Scientist: How does the starting nanobody sit on its target, a bacterial ArsR family transcriptional regulator?

Target: MPHRNLVAKELAGFLGVLSHPHRIHIIEELRDGERDVNSLQAALGISHSGVSQHLMLLRAHRLVNERRQGRRVFYHLLQPNTGYLVDRRDGFSGGGKHGRR

Starting design: QVQLVETGGGLVQTGGSLRLSCKASGRDFDSRSMGWFRQAPGKERDFVAKILTPYDTTTYADSVKGRFTISRDNASNMVYLLMNNLKPEDTAVYYCAAVEPGGPARPSPSYYDYWGQGTQVTVSS

Predicted complex (target, then binder):
Amino acid sequence: MPHRNLVAKELAGFLGVLSHPHRIHIIEELRDGERDVNSLQAALGISHSGVSQHLMLLRAHRLVNERRQGRRVFYHLLQPNTGYLVDRRDGFSGGGKHGRR
Amino acid sequence: QVQLVETGGGLVQTGGSLRLSCKASGRDFDSRSMGWFRQAPGKERDFVAKILTPYDTTTYADSVKGRFTISRDNASNMVYLLMNNLKPEDTAVYYCAAVEPGGPARPSPSYYDYWGQGTQVTVSS
């Protein structure tokens, strides 16, 4: 099986996931360390369930994973360089200026 | 409650090397991204390096890139800063810093929740 088909399929998955501004914003936030849902909710300004739905989709496409520590759940980029791909494509620096955390 | 204690500072000649250590006490060290900052006399506290959980991804200030290395040892609750090819402009008090679990670790001091007392590094010509 040629690796061309596997690479194209993975790229299409990444592009589909990156087609939503909230999911891009989550990836950008996770560049600076793992976060919980409440922290991401505050950064994005959307509902807890909205953040959770985006995180589920990002996990399904293997862009993020969760790590449980006691009663806390943290999300982190599955690959350490995923956030830099968003930077190269975004050109936009918006986000998080009010995130003092 | 987290406490951070830096050691390893001192006087060193230009071109020399020094390794700073930061011992962290308290819970959740494995979940805390960590940073090193430095403050020269009359200057603001400047970013040096950070190391992010969970993959130990590292980022450096341009002025130290290629010369300094941040690392951590979760078994001993230690963060290190190996400083090679030291220059007089590296003279400063060096501070270890930590975030709360789940907090962002960015190159600004305002993102860090806990600080050590600092250790003096002096590089002589």
């Amino acid at each position: 099986m040629p690796h061309r088909n596997l690479v194209a399929k993975e790229l299409a998955g990444f592009l589909g996931v990156l087609s939503h501004p909230h999911r891009i914003h989550i990836i950008e936030e996770l560049r600076d360390g793992e976060r919980d849902v409440n922290s991401l909710q505050a950064a994005l300004g959307i509902s807890h369930s909205g953040v959770s739905q985006h995180l589920m989709l990002l996990r399904a496409h293997r862009l993020v994973n969760e790590r449980r520590q006691g009663r806390r759940v943290f999300y982190h980029l599955l690959q350490p360089n995923t956030g830099y791909l968003v930077d190269r494509r975004d050109g936009f620096s918006g986000g998080g200026k009010h995130g003092r955390r | 409650q987290v406490q951070l204690v830096e050691t390893g500072g001192g006087l060193v000649q230009t071109g020399g090397s020094l390794r700073l250590s930061c011992k962290a006490s308290g819970r959740d060290f494995d979940s805390r991204s960590m940073g090193w900052f430095r403050q020269a006399p009359g200057k603001e506290r400047d970013f040096v390096a950070k190391i992010l959980t969970p993959y130990d991804t590292t980022t450096y200030a341009d002025s130290v890139k290629g010369r300094f290395t941040i690392s951590r040892d979760n078994a001993s609750n230690m963060v290190y800063l190996l400083m090679n090819n030291l220059k007089p402009e590296d003279t400063a008090v060096y501070y270890c810093a930590a975030v709360e679990p789940g907090g962002p670790a960015r190159p600004s001091p305002s993102y860090y929740d806990y600080w050590g007392q600092g250790t003096q590094v002096t590089v002589s010509s």

Colleague: Its three binding loops all take part. Numbering each chain sequentially, CDR1 reaches target Arg67, Gln69 and Arg72, while CDR2 runs from target Asp32 and Glu34 to His76 and Pro80. CDR3 lies against target Arg35 and Phe74, and binder Lys50, Leu52, Ala105 and Arg106 converge on target Asp32. Every structure, gain, loss and neutral result here is computed rather than measured.

Scientist: What does Thr53Arg do in CDR2?

Colleague: Predicted affinity hardly changes, so the parent, our running best, stays. Threonine packs against target Glu34 and hydrogen-bonds to it. Arginine makes a backbone-to-backbone hydrogen bond there instead, which may compensate.

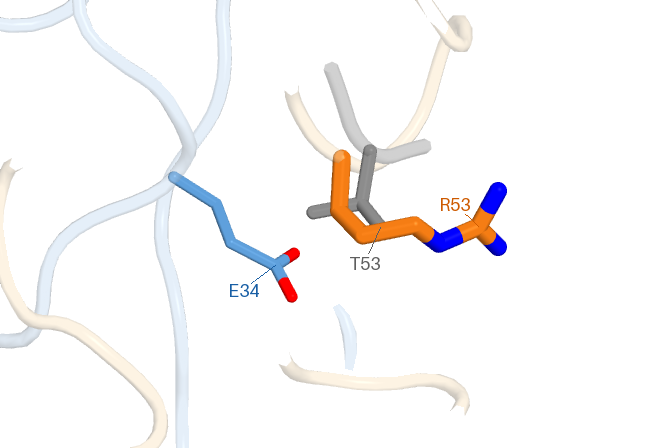
Thr53Arg beside target Glu34, with the old side chain gray, the new one orange and target residues blue. Here and below, any dashes link polar atoms that lie close in one sampled model; a bond that most other predictions lack is treated as absent in the text.

Scientist: And Gly103Thr with Pro104Ser in CDR3?

Colleague: This variant outperforms the parent in silico and replaces it. Proline's packing against target Arg35 goes, and both new residues only graze the target. Binder Gly102 shifts its backbone hydrogen bond from target Arg35 to Asp36, and binder Arg106 no longer sits near the like-charged Arg35. Reduced repulsion may help, though neither substitution can be credited alone.

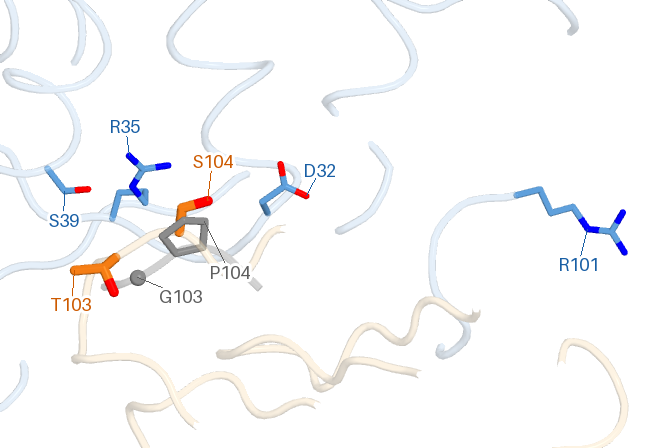
Gly103Thr and Pro104Ser with target Asp32, Arg35 and Ser39.

Scientist: What about Lys50Thr in CDR2 with Pro101Arg in CDR3?

Colleague: Predicted affinity falls sharply, and no reliable pose emerges. In the parent, Lys50 forms a salt bridge with target Asp32, and Pro101 rests on target Arg72 and Phase74's aromatic side chain, that of Phe74. Losing the bridge or bringing positive charge near Arg72 could each be costly.

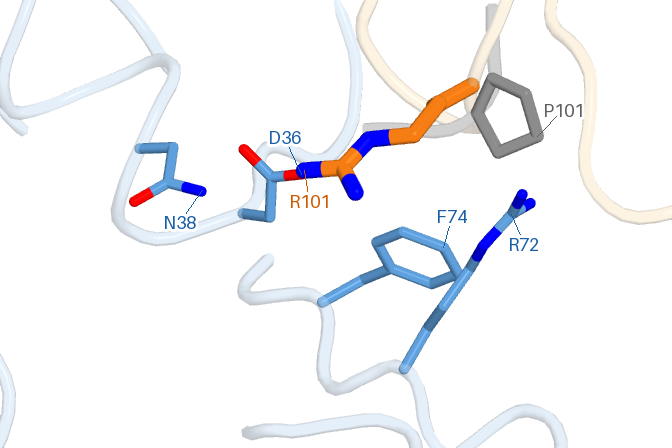
Pro101Arg laid onto the parent's pose, near target Arg72 and Phe74.

Scientist: How does Ala105Tyr fare in CDR3?

Colleague: It is predicted to weaken binding greatly. The alanine's backbone hydrogen-bonds to the backbone of target Asp32, an approach that may leave no room for a ring. The variant cannot be placed with confidence.

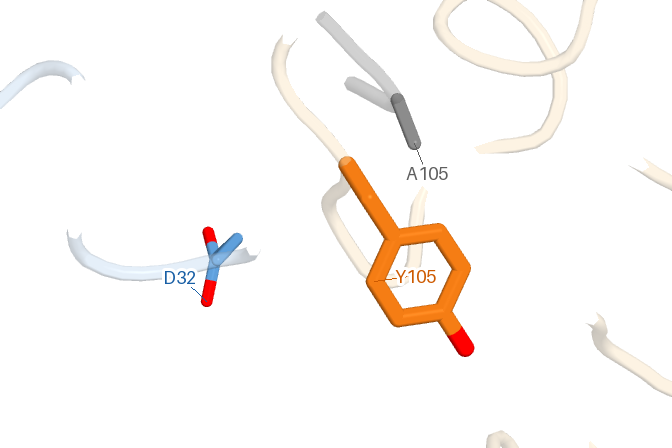
Ala105Tyr beside target Asp32.

Scientist: Suppose CDR2 takes Thr53Val and Thr58Glu?

Colleague: The pair roughly matches the parent in silico and is not kept. Valine still packs against target Glu34 without threonine's hydrogen bond, suggesting that bond is dispensable here. Binder Pro54 loses its Glu34 contact, and position 58 has no lasting contact before or after.

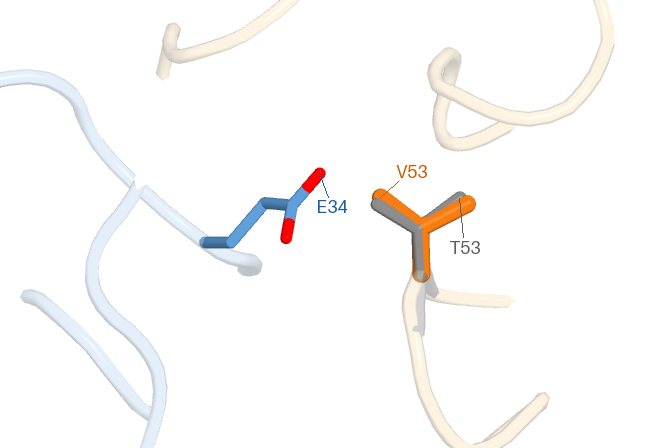
Thr53Val by target Glu34, with the parent laid onto the new pose.

Scientist: What happens with Tyr55Leu in the same loop?

Colleague: Predicted affinity rises, making this the parent. Tyrosine lies against target His76, Leu78, Gln79 and Pro80 and hydrogen-bonds to the Leu78 backbone. Leucine keeps only His76 and Pro80, and binder Thr53 stops packing against target Glu34. However, binder Pro54 now reaches target Arg67, and binder Thr57 reaches Pro80. A smaller hydrophobic side chain may let the whole loop settle better.

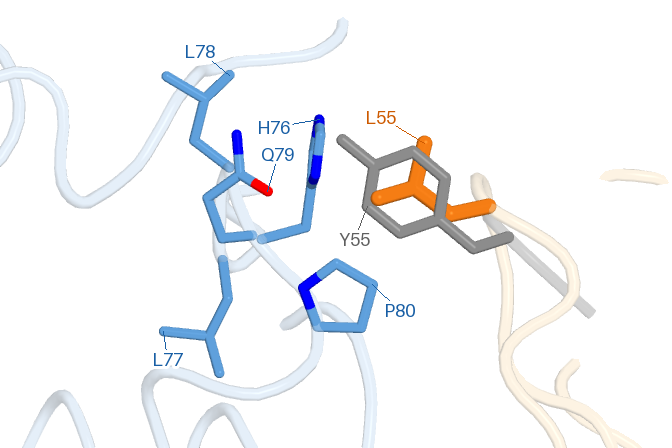
Tyr55Leu with target His76 through Pro80.

Scientist: And Ala105Tyr combined with Arg106Ala?

Colleague: That variant underperforms badly in silico, with no dependable pose. Besides putting a ring beside target Asp32, it removes Arg106's salt bridges to target Glu29 and Asp32. Since the tyrosine alone is already so damaging, the cost of losing arginine cannot be separated.

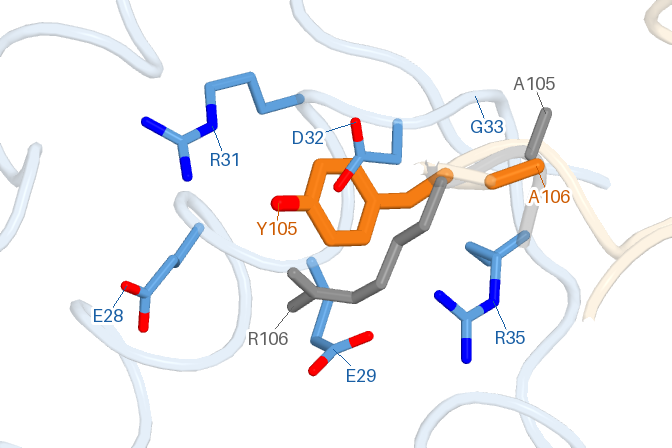
Ala105Tyr and Arg106Ala laid onto the parent's pose, near target Glu29, Arg31 and Asp32.

Scientist: What about Gly102Tyr with Ser104Glu, also in CDR3?

Colleague: They are predicted to impair binding severely, leaving the placement uncertain. The parent's Gly102 backbone hydrogen-bonds to target Asp36 and Ser39, while its Ser104 only brushes target Asp32 and Arg35. Tyrosine may disturb a backbone shape that glycine permits, or glutamate may be repelled by Asp32.

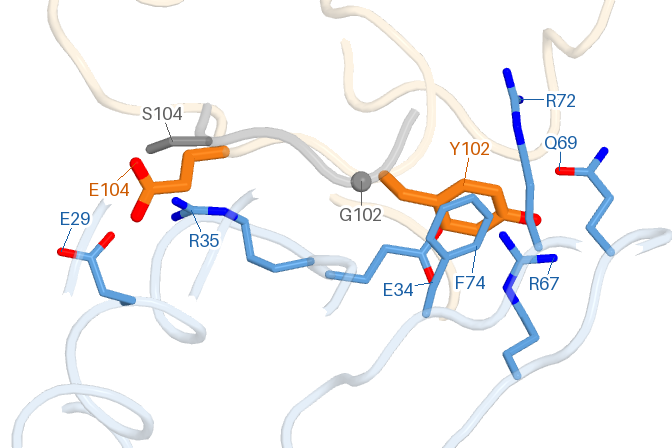
Gly102Tyr and Ser104Glu laid onto the parent's pose, with target Glu34, Arg35 and Phe74.

Scientist: What does Leu52Phe do in CDR2?

Colleague: Predicted affinity falls steeply. Leucine fits against target Asp32 and Gly33, whereas phenylalanine yields no trustworthy complex. Both are hydrophobic, so size or shape is the likely problem.

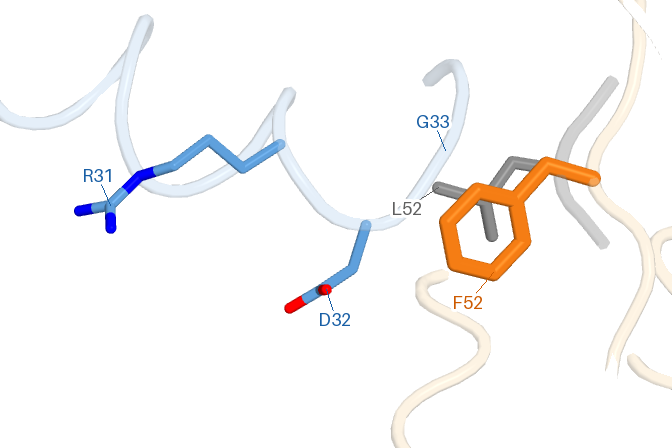
Leu52Phe with target Arg31, Asp32 and Gly33.

Scientist: And Gly102Glu with Ala105Asn?

Colleague: This pair is predicted to weaken binding greatly, and its pose is unresolved. Both original residues bond through their backbones, Gly102 to target Asp36 and Ser39, and Ala105 to target Asp32. Larger side chains may obstruct that approach, and glutamate adds negative charge near acidic residues.

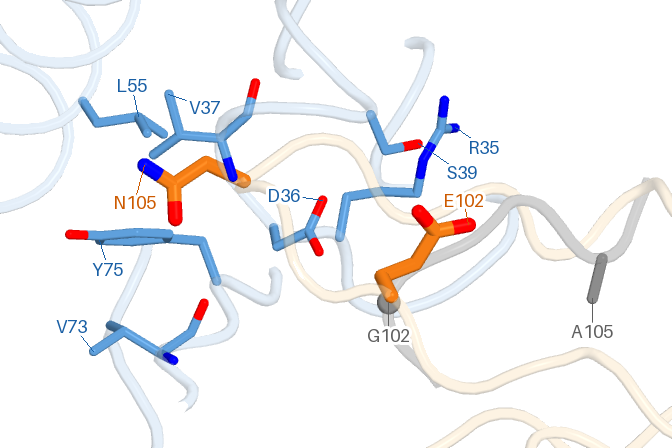
Gly102Glu and Ala105Asn laid onto the parent's pose, with target Arg35, Asp36 and Ser39.

Scientist: How does Pro54Ile fare in CDR2?

Colleague: It underperforms by a wide margin in silico, without a convincing pose. Proline nestles against target Glu34, Arg67 and His76. Its ring also restricts the backbone, so it may hold a loop shape that isoleucine cannot.

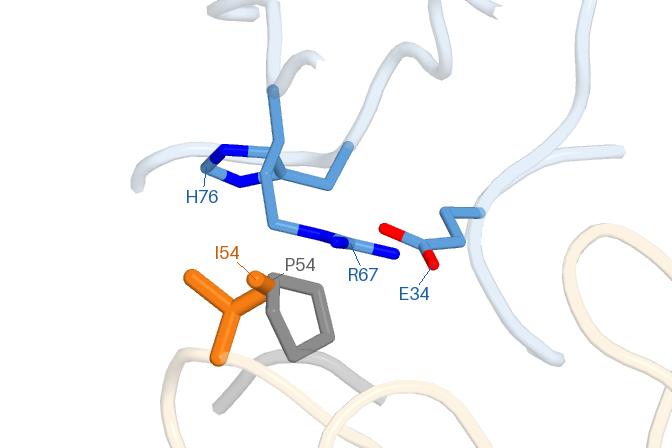
Pro54Ile with target Glu34, Arg67 and His76.

Scientist: What about Leu55Met next door?

Colleague: Predicted affinity is about level, and leucine stays. Methionine keeps the contact with target His76 but loses Pro80, suggesting that hydrophobic packing against His76 is enough here.

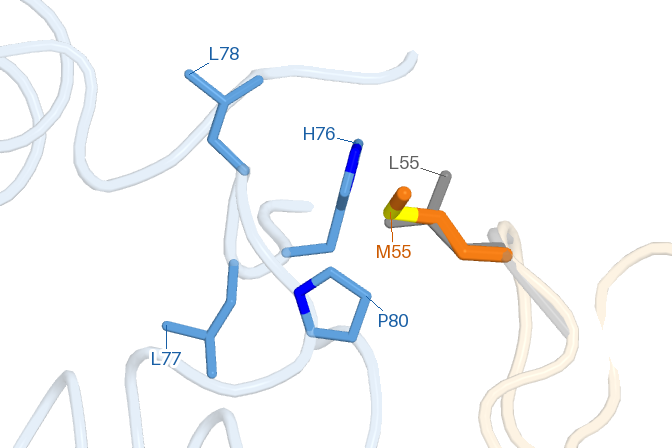
Leu55Met with target His76, Leu78 and Pro80.

Scientist: And Leu55Glu?

Colleague: That is predicted to impair binding severely. Leucine covers target His76 and Pro80, while the glutamate variant finds no clear placement. Taking a charged group out of water to sit against this patch is probably costly.

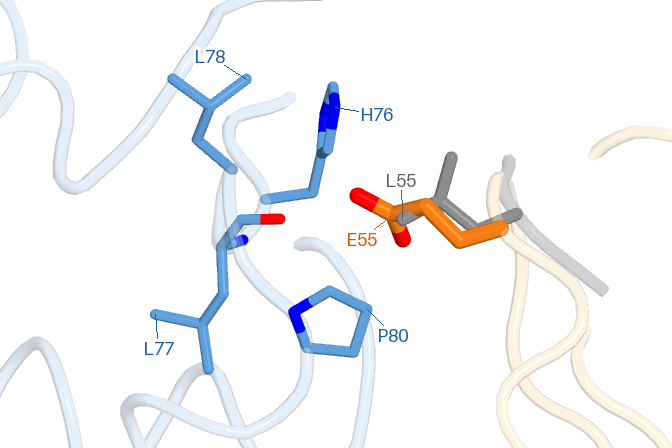
Leu55Glu with target His76, Leu78 and Pro80.

Scientist: What happens with Thr53Ala?

Colleague: It underperforms the parent in silico. The hydrogen bond to target Glu34 disappears, and alanine scarcely reaches that residue. The tolerated arginine and valine variants each keep a contact there, so engaging Glu34 seems to matter more than how it is done.

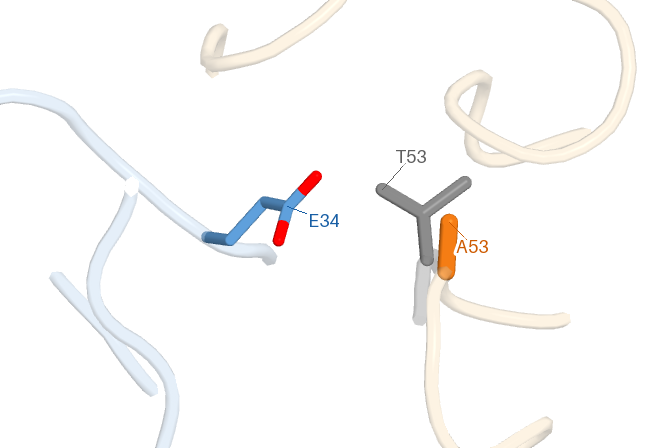
Thr53Ala beside target Glu34.

Scientist: Back in CDR3, what does Ala105Arg do?

Colleague: Predicted affinity falls a long way, and no pose is credible. Positive charge might seem suited to target Asp32, but alanine meets it backbone to backbone, and arginine's bulk may prevent that.

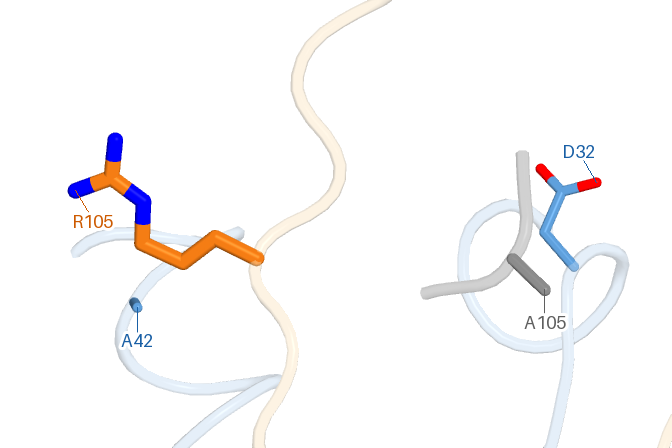
Ala105Arg laid onto the parent's pose, with target Asp32 and Ala42.

Scientist: And Ser31Phe in CDR1?

Colleague: It is predicted to strengthen binding and is carried forward. Serine's hydrogen bonds to target Arg67 and Gln69 give way to packing against target Arg67, Arg68, Gln69 and Phe74. Binder Asp30 also gains a backbone hydrogen bond to Arg67. The ring probably suits these strands because even long polar side chains offer nonpolar stems to rest on.

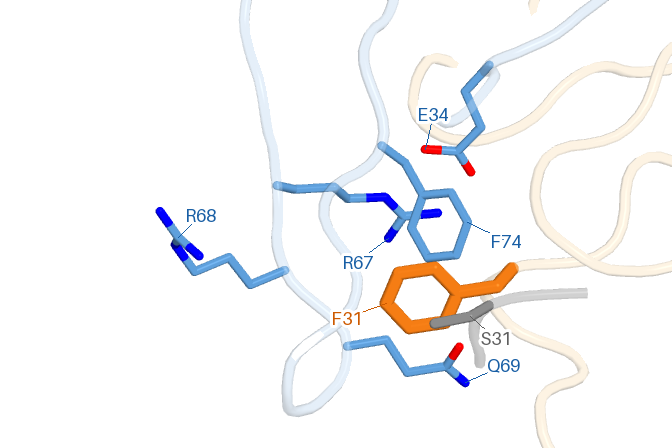
Ser31Phe with target Arg67, Arg68, Gln69 and Phe74.

Scientist: How does Ala105Asp fare?

Colleague: It is predicted to weaken binding drastically. Alanine's backbone bond would put the new acid beside target Asp32, and the variant has no reliable pose. Repulsion may contribute, but tyrosine and arginine do badly too, pointing to size as the shared cause.

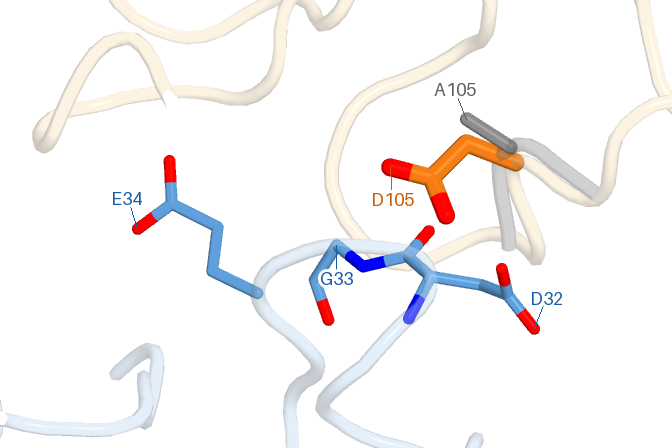
Ala105Asp laid onto the parent's pose, with target Asp32, Gly33 and Glu34.

Scientist: Which design comes out best overall?

Colleague: The one carrying Ser31Phe, Tyr55Leu, Gly103Thr and Pro104Ser. It far outperforms the starting design in silico, though its interface is predicted with only moderate confidence.

Its sequence is: QVQLVETGGGLVQTGGSLRLSCKASGRDFDFRSMGWFRQAPGKERDFVAKILTPLDTTTYADSVKGRFTISRDNASNMVYLLMNNLKPEDTAVYYCAAVEPGTSARPSPSYYDYWGQGTQVTVSS

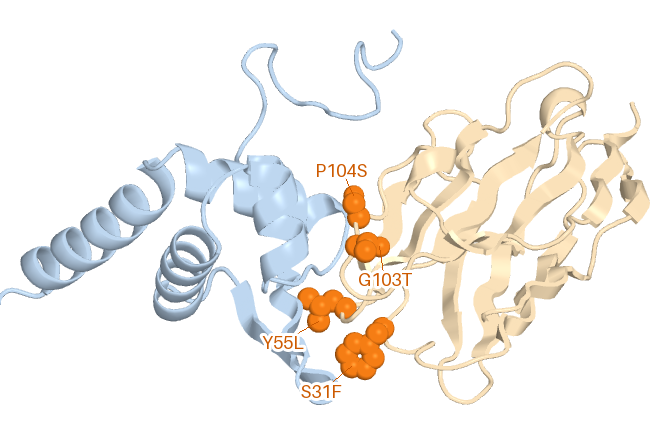
The final complex, with the target pale blue, the binder pale orange and side chains that differ from the start as orange spheres.

Scientist: So what does this target want from a binder?

Colleague: The predictions favor a close fit around target Asp32. That means leucine at binder position 52 and a small alanine at 105, alongside positive Lys50 and Arg106, although neither charge is tested alone. CDR3 does best with Thr103 and Ser104 together, keeping Pro101 and Gly102.

They also favor an aromatic ring at binder position 31 against the target's strands, proline at 54, and leucine or methionine at 55 against target His76. Binder position 53 should maintain contact with target Glu34. On the binder, they argue against enlarging Ala105, putting phenylalanine at 52, shrinking 53 to alanine or placing an acid at 55. Replacing Gly102 also looks risky, though that evidence comes only from paired substitutions.